# Nanobody variants against an HPt domain-containing protein

A leucine on one of the target's helices sits against a cluster of aromatic side chains from the nanobody, within a largely nonpolar site bordered by charged residues. The target is an HPt domain-containing protein from Pseudoalteromonadaceae, and the sequence shown may be a single domain of it. All structures and binding effects here are computed estimates, and none has been tested by experiment.

Target sequence: MIDNTVFSQLEQDVGPELAKKLLQVYVTESKKVIDNLIDPTKQQEIEINAHSLKSSSLSYGALELGKLCGQIEVKANERQFDSQLSNLISQAEHQSITTFKHAERLINGS

Starting nanobody (VHH): QWQLVESGGGLVQAGGSLRLSCTASGFPLSTTAVGWYRQTAGNEREWVAWILTSGTILYADSVKGRFTISRDNAKNTVYLQMNSLKPEDTAVYYCAALITDRYRPRLDAYWGQGTPVTVSS

Numbering is sequential along each chain and follows no antibody scheme. The target leucine is Leu18, and its partners are framework Tyr37 and Trp47 and CDR2 Trp50. The rest of CDR2 reaches target Leu22, Val25 and Glu29, while CDR3 lies across target Val6, Leu10, Asp13, Val14, Leu58, Ser59 and Leu63. Each mutant is made from the template, the best design up to that point, and is compared with it.

Mutant 1. W50P puts proline in place of the CDR2 tryptophan that rests on target Leu18. The mutant's predicted engagement with the target fades, and the starting design remains the template. The model cannot place the mutant reliably, so its contacts are unknown. Proline probably leaves Leu18 less covered, and its ring and missing backbone NH may also disturb the binder's strand.

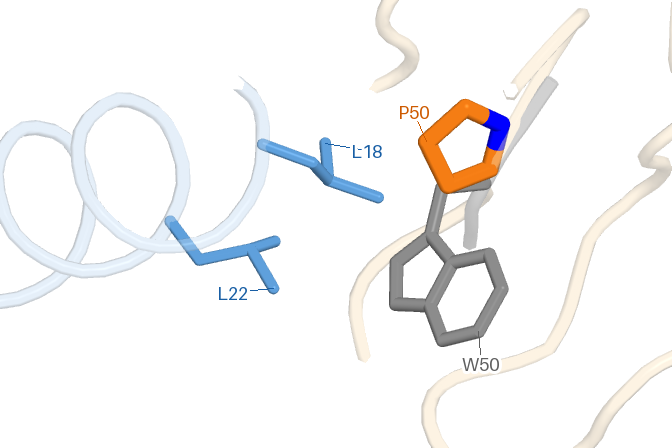
W50P beside target Leu18 and Leu22, with the old side chain in gray, the new one in orange and target residues in blue. Throughout, dashed lines are the polar contacts of just the one model drawn; the text counts only contacts that most of the models share.

Mutant 2. S54Q lengthens the CDR2 serine that hydrogen-bonds to target Glu29. The mutant is predicted to bind about as favorably as the template, which stays unchanged. Gln54 finds no lasting partner, and binder Thr56 also loses its hydrogen bond to Glu29. These bonds seem to add little here, perhaps because water serves the carboxylate nearly as well.

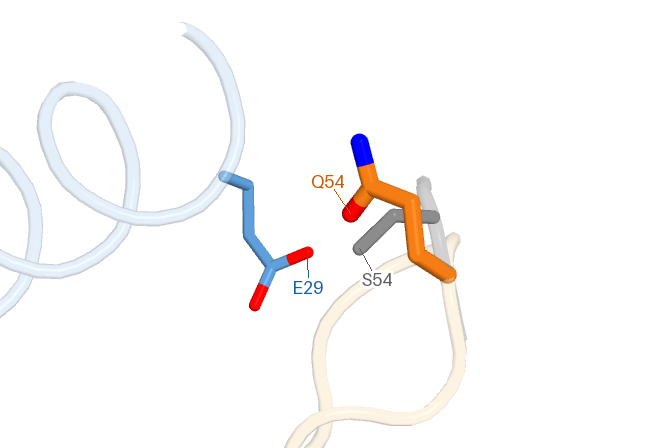
S54Q beside target Glu29.

Mutant 3. S54G removes the same serine's side chain, including the hydroxyl that meets target Glu29. Mutant and template are predicted to bind about the same, and the replacement is not kept. Gly54 has no persistent contact, binder Thr56 again gives up its bond to Glu29, and binder Pro105 leaves target Leu63. The starting design apparently tolerates these losses.

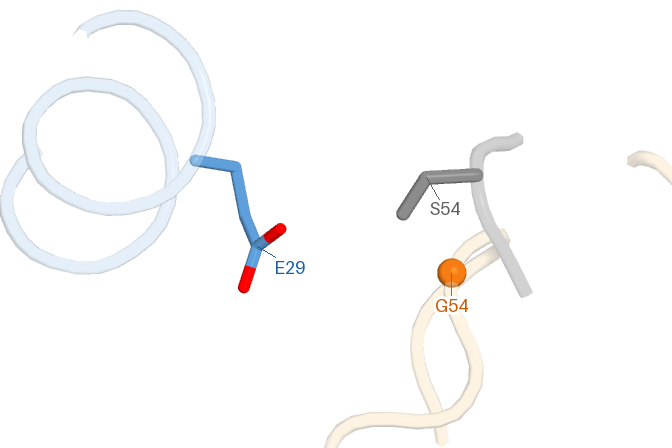
S54G with target Glu29.

Mutant 4. T56G and L58I change CDR2 together. Thr56 lies against target Val25 and hydrogen-bonds to Glu29, while binder Leu58 only grazes target Leu18, Leu22 and Val25. The pair likely disfavors complex formation and is dropped. No dependable pose emerges. Glycine may cost the packing on Val25 and loosen the loop, but its effect cannot be separated from that of the isoleucine.

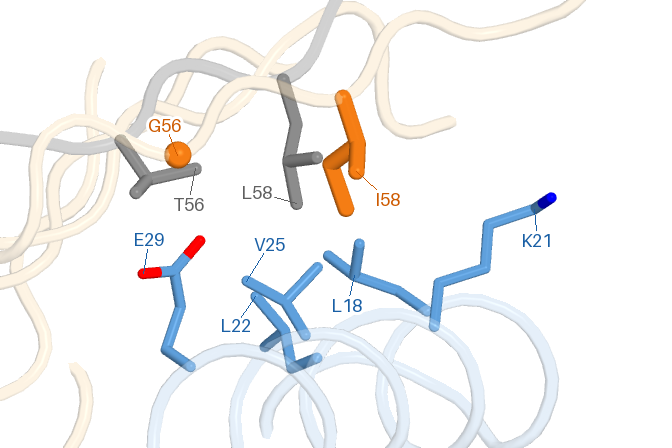
T56G and L58I with target Leu18, Lys21, Leu22, Val25 and Glu29.

Mutant 5. L107I moves the branch point of the CDR3 leucine that sits against target Ser59. Engagement is expected to remain steady, and the template keeps its leucine. Ile107 touches both Ser59 and target Leu10, but binder Leu98 comes off Leu10 and binder Arg106 comes off target Val6. The isomer seems to redistribute the packing with no net gain.

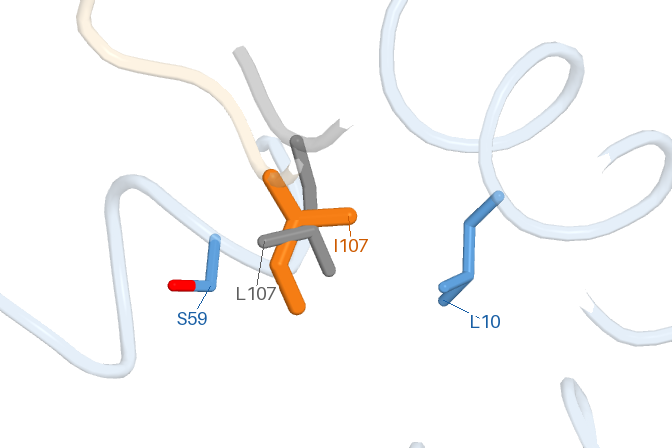
L107I with target Leu10 and Ser59.

Mutant 6. L52N and L58G replace two CDR2 leucines. Leu52 packs against target Leu22 and Val25, and binder Leu58 brushes those residues and Leu18. The mutant is predicted to bind far less favorably than the template and is set aside. Its placement on the target is uncertain. A polar amide and a missing side chain probably cover this nonpolar patch poorly, though the share of each is unknown.

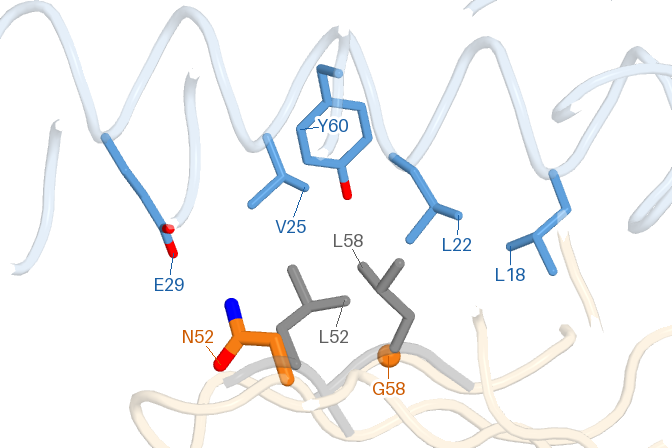
L52N and L58G, laid onto the template's pose, with target Leu18, Leu22, Val25, Glu29 and Tyr60.

Mutant 7. A109N adds an amide to the CDR3 alanine that touches target Asp13 and hydrogen-bonds to it through the backbone. Against the template, the mutant is predicted to bind more weakly, so alanine stays. The model settles on no trustworthy pose. One possibility is that asparagine sheds water on approaching the target without finding hydrogen bonds to repay the cost.

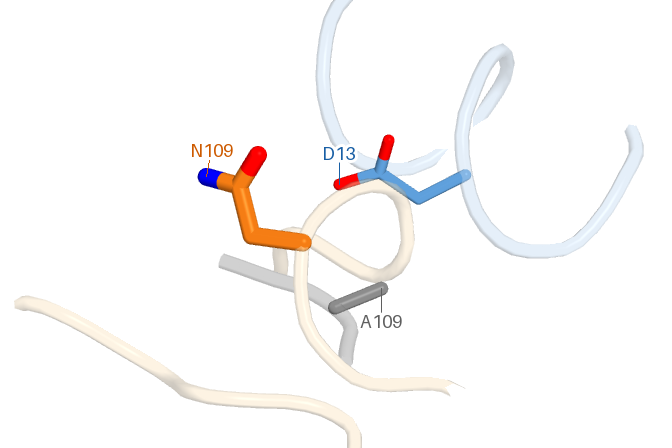
A109N, laid onto the template's pose, beside target Asp13.

Mutant 8. T56L exchanges the threonine that contacts target Val25 and Glu29 for a larger, wholly nonpolar residue. T56L likely disfavors complex formation and is not retained. The new contacts cannot be assigned with confidence. Since mutants 2 and 3 tolerate losing the threonine's hydrogen bond, a poor fit of the bulkier leucine is a more plausible cause than the missing hydroxyl alone.

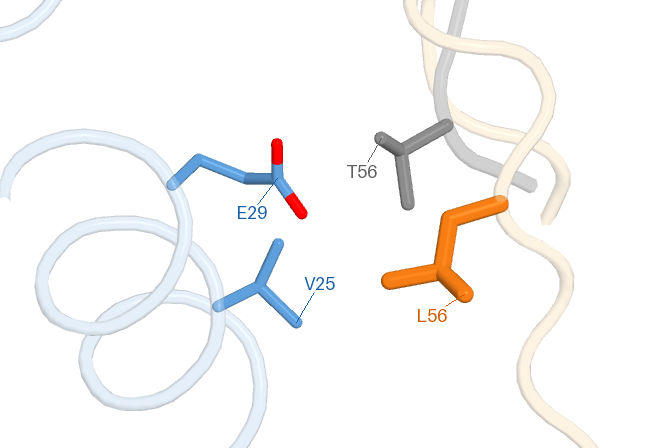
T56L with target Val25 and Glu29.

Mutant 9. S54D and L107S alter the CDR2 serine bonded to target Glu29 and the CDR3 leucine resting on target Ser59. Predicted engagement fades sharply, and neither replacement is kept. No reliable structure shows why. Asp54 could repel Glu29, and Ser107 offers much less packing surface than leucine, so either or both may be responsible.

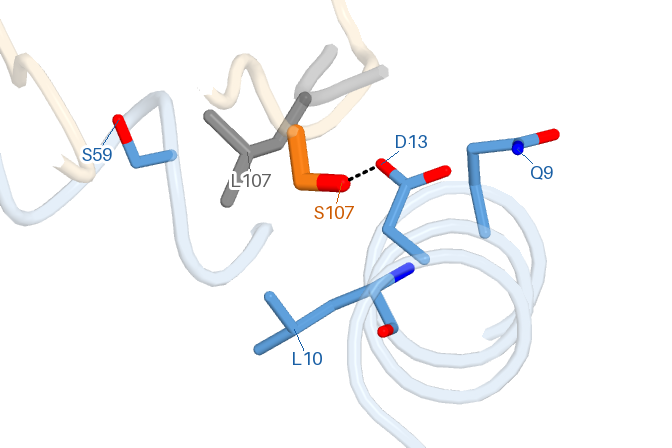
L107S with target Gln9, Leu10, Asp13 and Ser59.

Mutant 10. A109L enlarges the alanine that meets target Asp13 through packing and a backbone hydrogen bond. The mutant is predicted to bind more favorably than the template and takes its place. Leu109 still lies against Asp13, although the backbone bond is no longer seen and binder Arg106 eases away from target Val6. Given the result with the similarly sized asparagine, the benefit probably comes from added nonpolar surface.

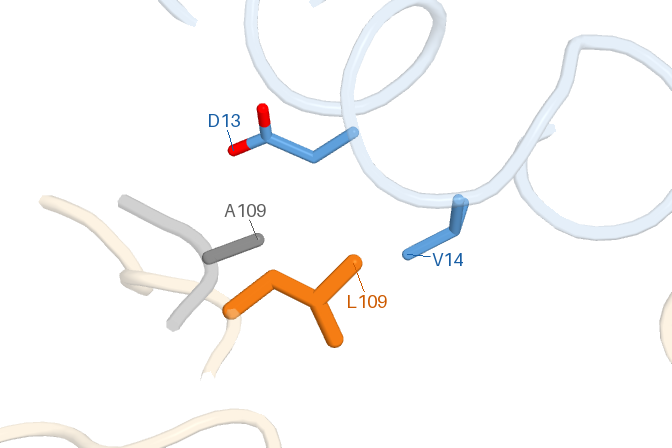
A109L with target Asp13 and Val14.

Mutant 11. S54G again removes the hydroxyl bonded to target Glu29, this time in the template carrying Leu109. The mutant is predicted to bind more weakly, and serine stays. Gly54 holds no stable contact with the target. That is also true in mutant 3, where the replacement is neutral, so the contacts do not explain the difference. The cost of a replacement can evidently depend on the rest of the design.

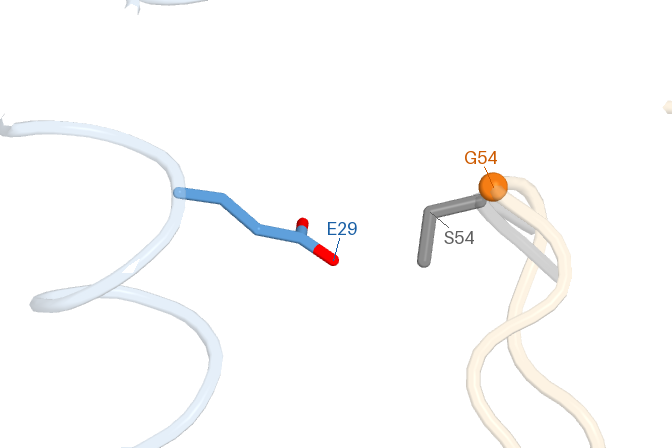
S54G next to target Glu29.

Mutant 12. R106G removes a long, charged CDR3 side chain that now only skims target Val6, Gln9, Leu58 and Ser59. The replacement is predicted to favor complex formation strongly and joins A109L in the template. Gly106 forms a backbone-to-backbone hydrogen bond with target Leu58, and neighboring binder Leu107 gains packing on target Tyr60. Glycine's small size and backbone freedom probably let the loop settle closer to the helix.

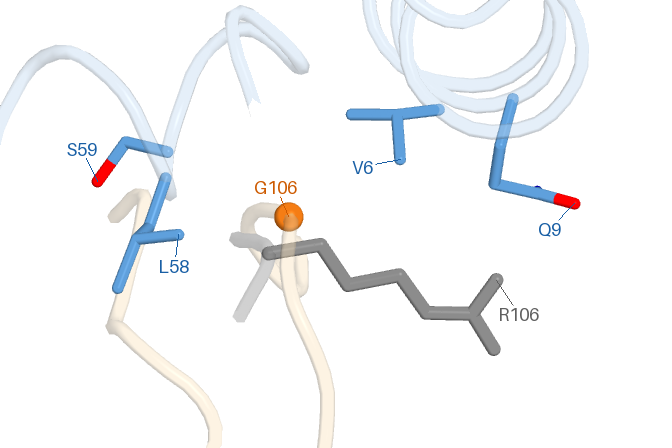
R106G with target Val6, Gln9, Leu58 and Ser59.

Mutant 13. W50L and T56H replace the tryptophan on target Leu18 and the threonine on target Val25 and Glu29. Engagement is expected to fall steeply, and the template is unchanged. Leu50 still meets Leu18, but His56 scarcely reaches Val25. Binder Leu52 loses target Leu22 and Val25, and binder Trp47 loses a hydrogen bond that it makes to target Glu17 in the template. New contacts, including binder Leu58 on Val25 and binder Tyr37 on target Val14, apparently fail to compensate. Disrupted CDR2 packing is a likely cause, with neither replacement isolated.

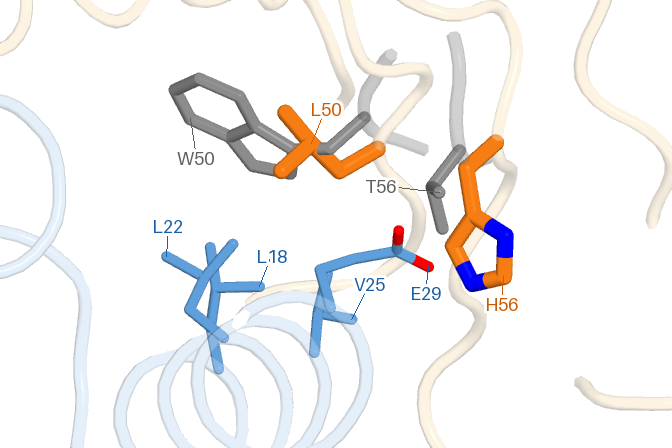
W50L and T56H with target Leu18, Leu22, Val25 and Glu29.

Mutant 14. L52K puts a charge in place of the leucine covering target Leu22 and Val25. The mutant is predicted to bind less favorably than the template and is dropped. Lys52 retains only Leu22, and the pose shifts. Binder Leu58 picks up target Lys21 and Leu22, but binder Thr56 leaves Val25, and the hydrogen bonds from binder Trp47 and Ser54 to target Glu17 and Glu29 break. Lysine's carbon chain may partly mimic leucine, while its charged tip probably suits the patch poorly.

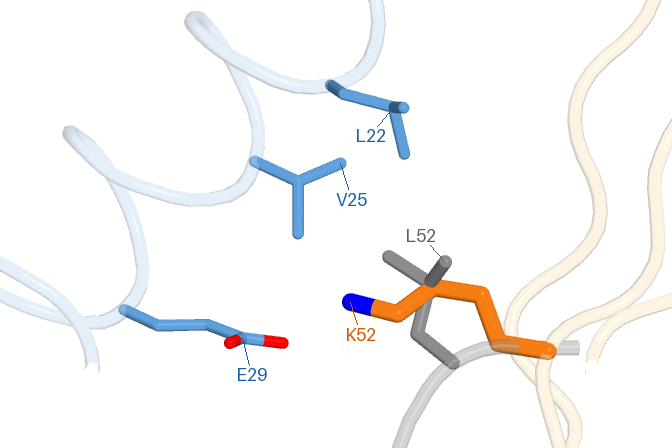
L52K with target Leu22, Val25 and Glu29.

Mutant 15. W50Y and G106I change the tryptophan over target Leu18 and the glycine bonded to the backbone of target Leu58. The mutant is predicted to bind much more weakly than the template and is not kept. Tyr50 maintains contact with Leu18, whereas Ile106 lacks the backbone bond and just brushes target Leu10. The nanobody shifts, losing contacts made by its Trp47, Ser54 and Thr56. Its Asp61 forms a salt bridge with target Lys21 but also nears the like-charged Glu17. A branched side chain at 106 plausibly blocks the loop's close approach, though W50Y may contribute.

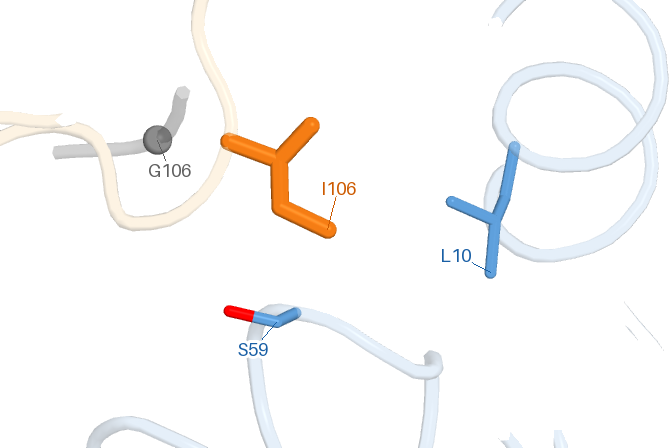
G106I, with the template binder laid onto the new pose, beside target Leu10 and Ser59.

Mutant 16. L29V and T100P replace a CDR1 leucine with no regular target contact and a CDR3 threonine that lightly touches target Ser59. The pair likely favors complex formation, and both enter the template. Val29 still has no lasting contact and Pro100 only grazes Ser59, so the contacts do not account for the gain. Proline might stiffen CDR3 in a useful shape, or valine might adjust the nanobody's internal packing.

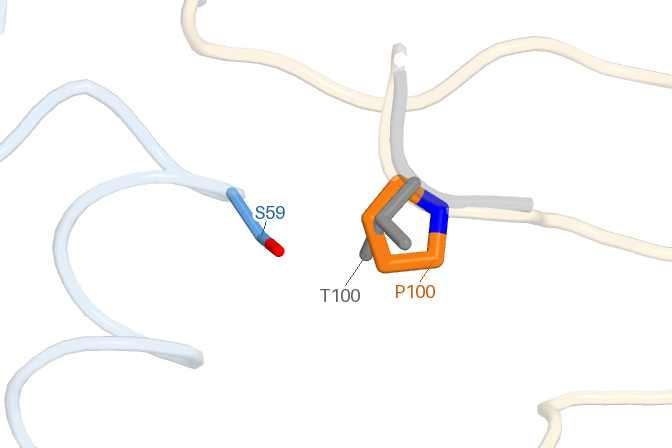
T100P beside target Ser59.

Mutant 17. L58Y puts an aromatic ring at binder position 58, where leucine lies loosely against target Leu18, Lys21, Leu22 and Val25. Engagement is predicted to fade, so leucine stays. Tyr58 packs against Lys21 and Val25, and binder Ser54 gains packing on target Glu29. However, binder Tyr37 loses its hydrogen bond to the backbone of target Val14, and binder Trp47 loses both its bond and its packing with target Glu17. The larger ring may buy local contact by displacing the framework.

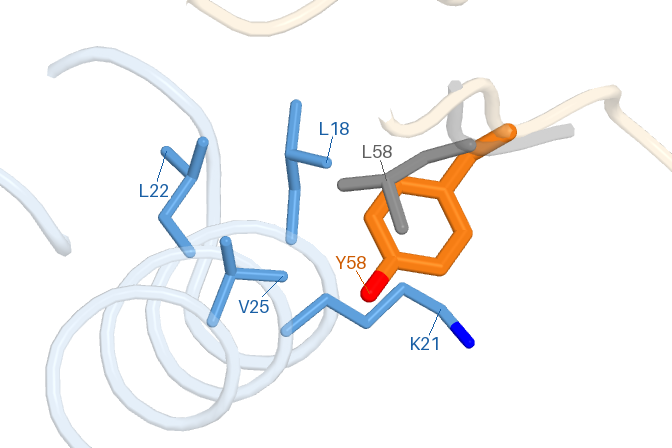
Binder L58Y with target Leu18, Lys21, Leu22 and Val25.

Mutant 18. S54T adds a methyl group to the serine that hydrogen-bonds to target Glu29. The mutant's computed binding is about as favorable as that of the template, which is retained. Thr54 makes only glancing contact with Glu29, and binder Thr56 loses its bond there too. As in mutant 2, these hydrogen bonds appear to be dispensable.

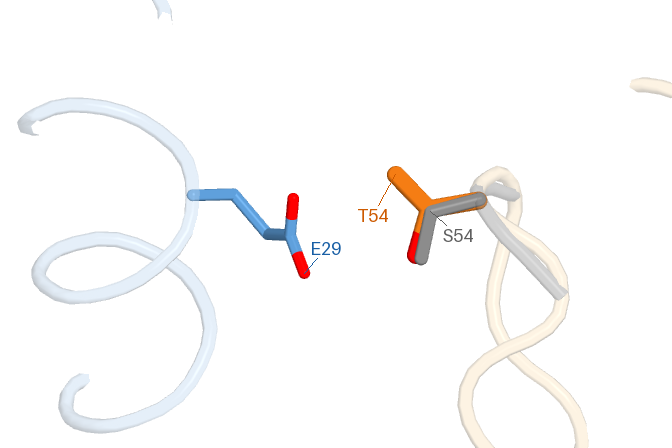
S54T beside target Glu29.

Mutant 19. S54R replaces that same partner of target Glu29 with a long, positively charged residue. Mutant and template are expected to bind about the same, and serine stays. Arg54 lies against Glu29 and reaches a hydrogen bond with target Ser52, but no salt bridge appears. The new contacts may only offset the lost serine bond and the cost of ordering a flexible side chain.

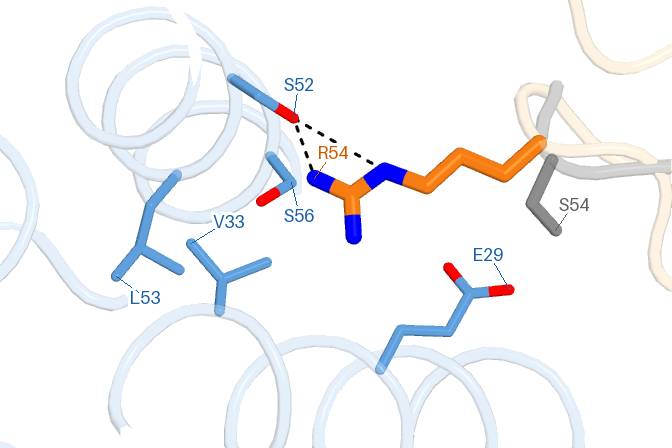
S54R with target Glu29, Val33, Ser52, Leu53 and Ser56.

The best design overall is mutant 16, which carries L29V, T100P, R106G and A109L. It is predicted to bind far better than the starting nanobody, and its interface is modeled with confidence.

Final sequence: QWQLVESGGGLVQAGGSLRLSCTASGFPVSTTAVGWYRQTAGNEREWVAWILTSGTILYADSVKGRFTISRDNAKNTVYLQMNSLKPEDTAVYYCAALIPDRYRPGLDLYWGQGTPVTVSS

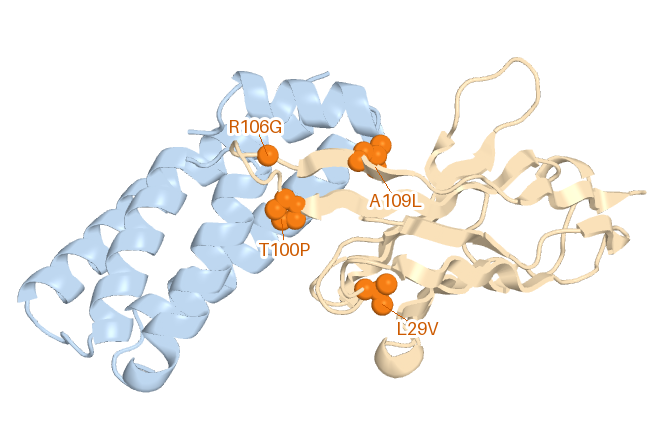
The whole final complex, with the target in pale blue, the binder in pale orange and the side chains that differ from the start as orange spheres.

The predictions favor a binder that covers the target's nonpolar helical surface with closely fitting hydrophobic side chains. Binder Trp47 and Trp50 cover target Leu18, binder Leu52 covers target Leu22 and Val25, and the compact Thr56 fits against Val25. The framework adds hydrogen bonds from Tyr37 to the backbone of target Val14 and from Trp47 to target Glu17. Binder position 54 is more permissive, accepting serine, glutamine, threonine or arginine, while glycine there depends on the background.

In CDR3, the predictions favor glycine at 106, whose backbone bonds to target Leu58. They also favor a branched hydrophobic residue at 107, where leucine meets target Ser59 and Tyr60, and leucine at 109 against target Asp13 and Val14. Binder Val29 and Pro100 are favored as a pair, possibly through an indirect effect on loop shape.

The models argue against proline at binder position 50, lysine at 52, leucine at 56, tyrosine at 58 and asparagine at 109. An acidic residue at 54, a bulky one at 106 and a small polar one at 107 are also suspect, although each is introduced only alongside another replacement. Added bulk is best avoided wherever it gains a local contact at the expense of the existing packing and framework hydrogen bonds.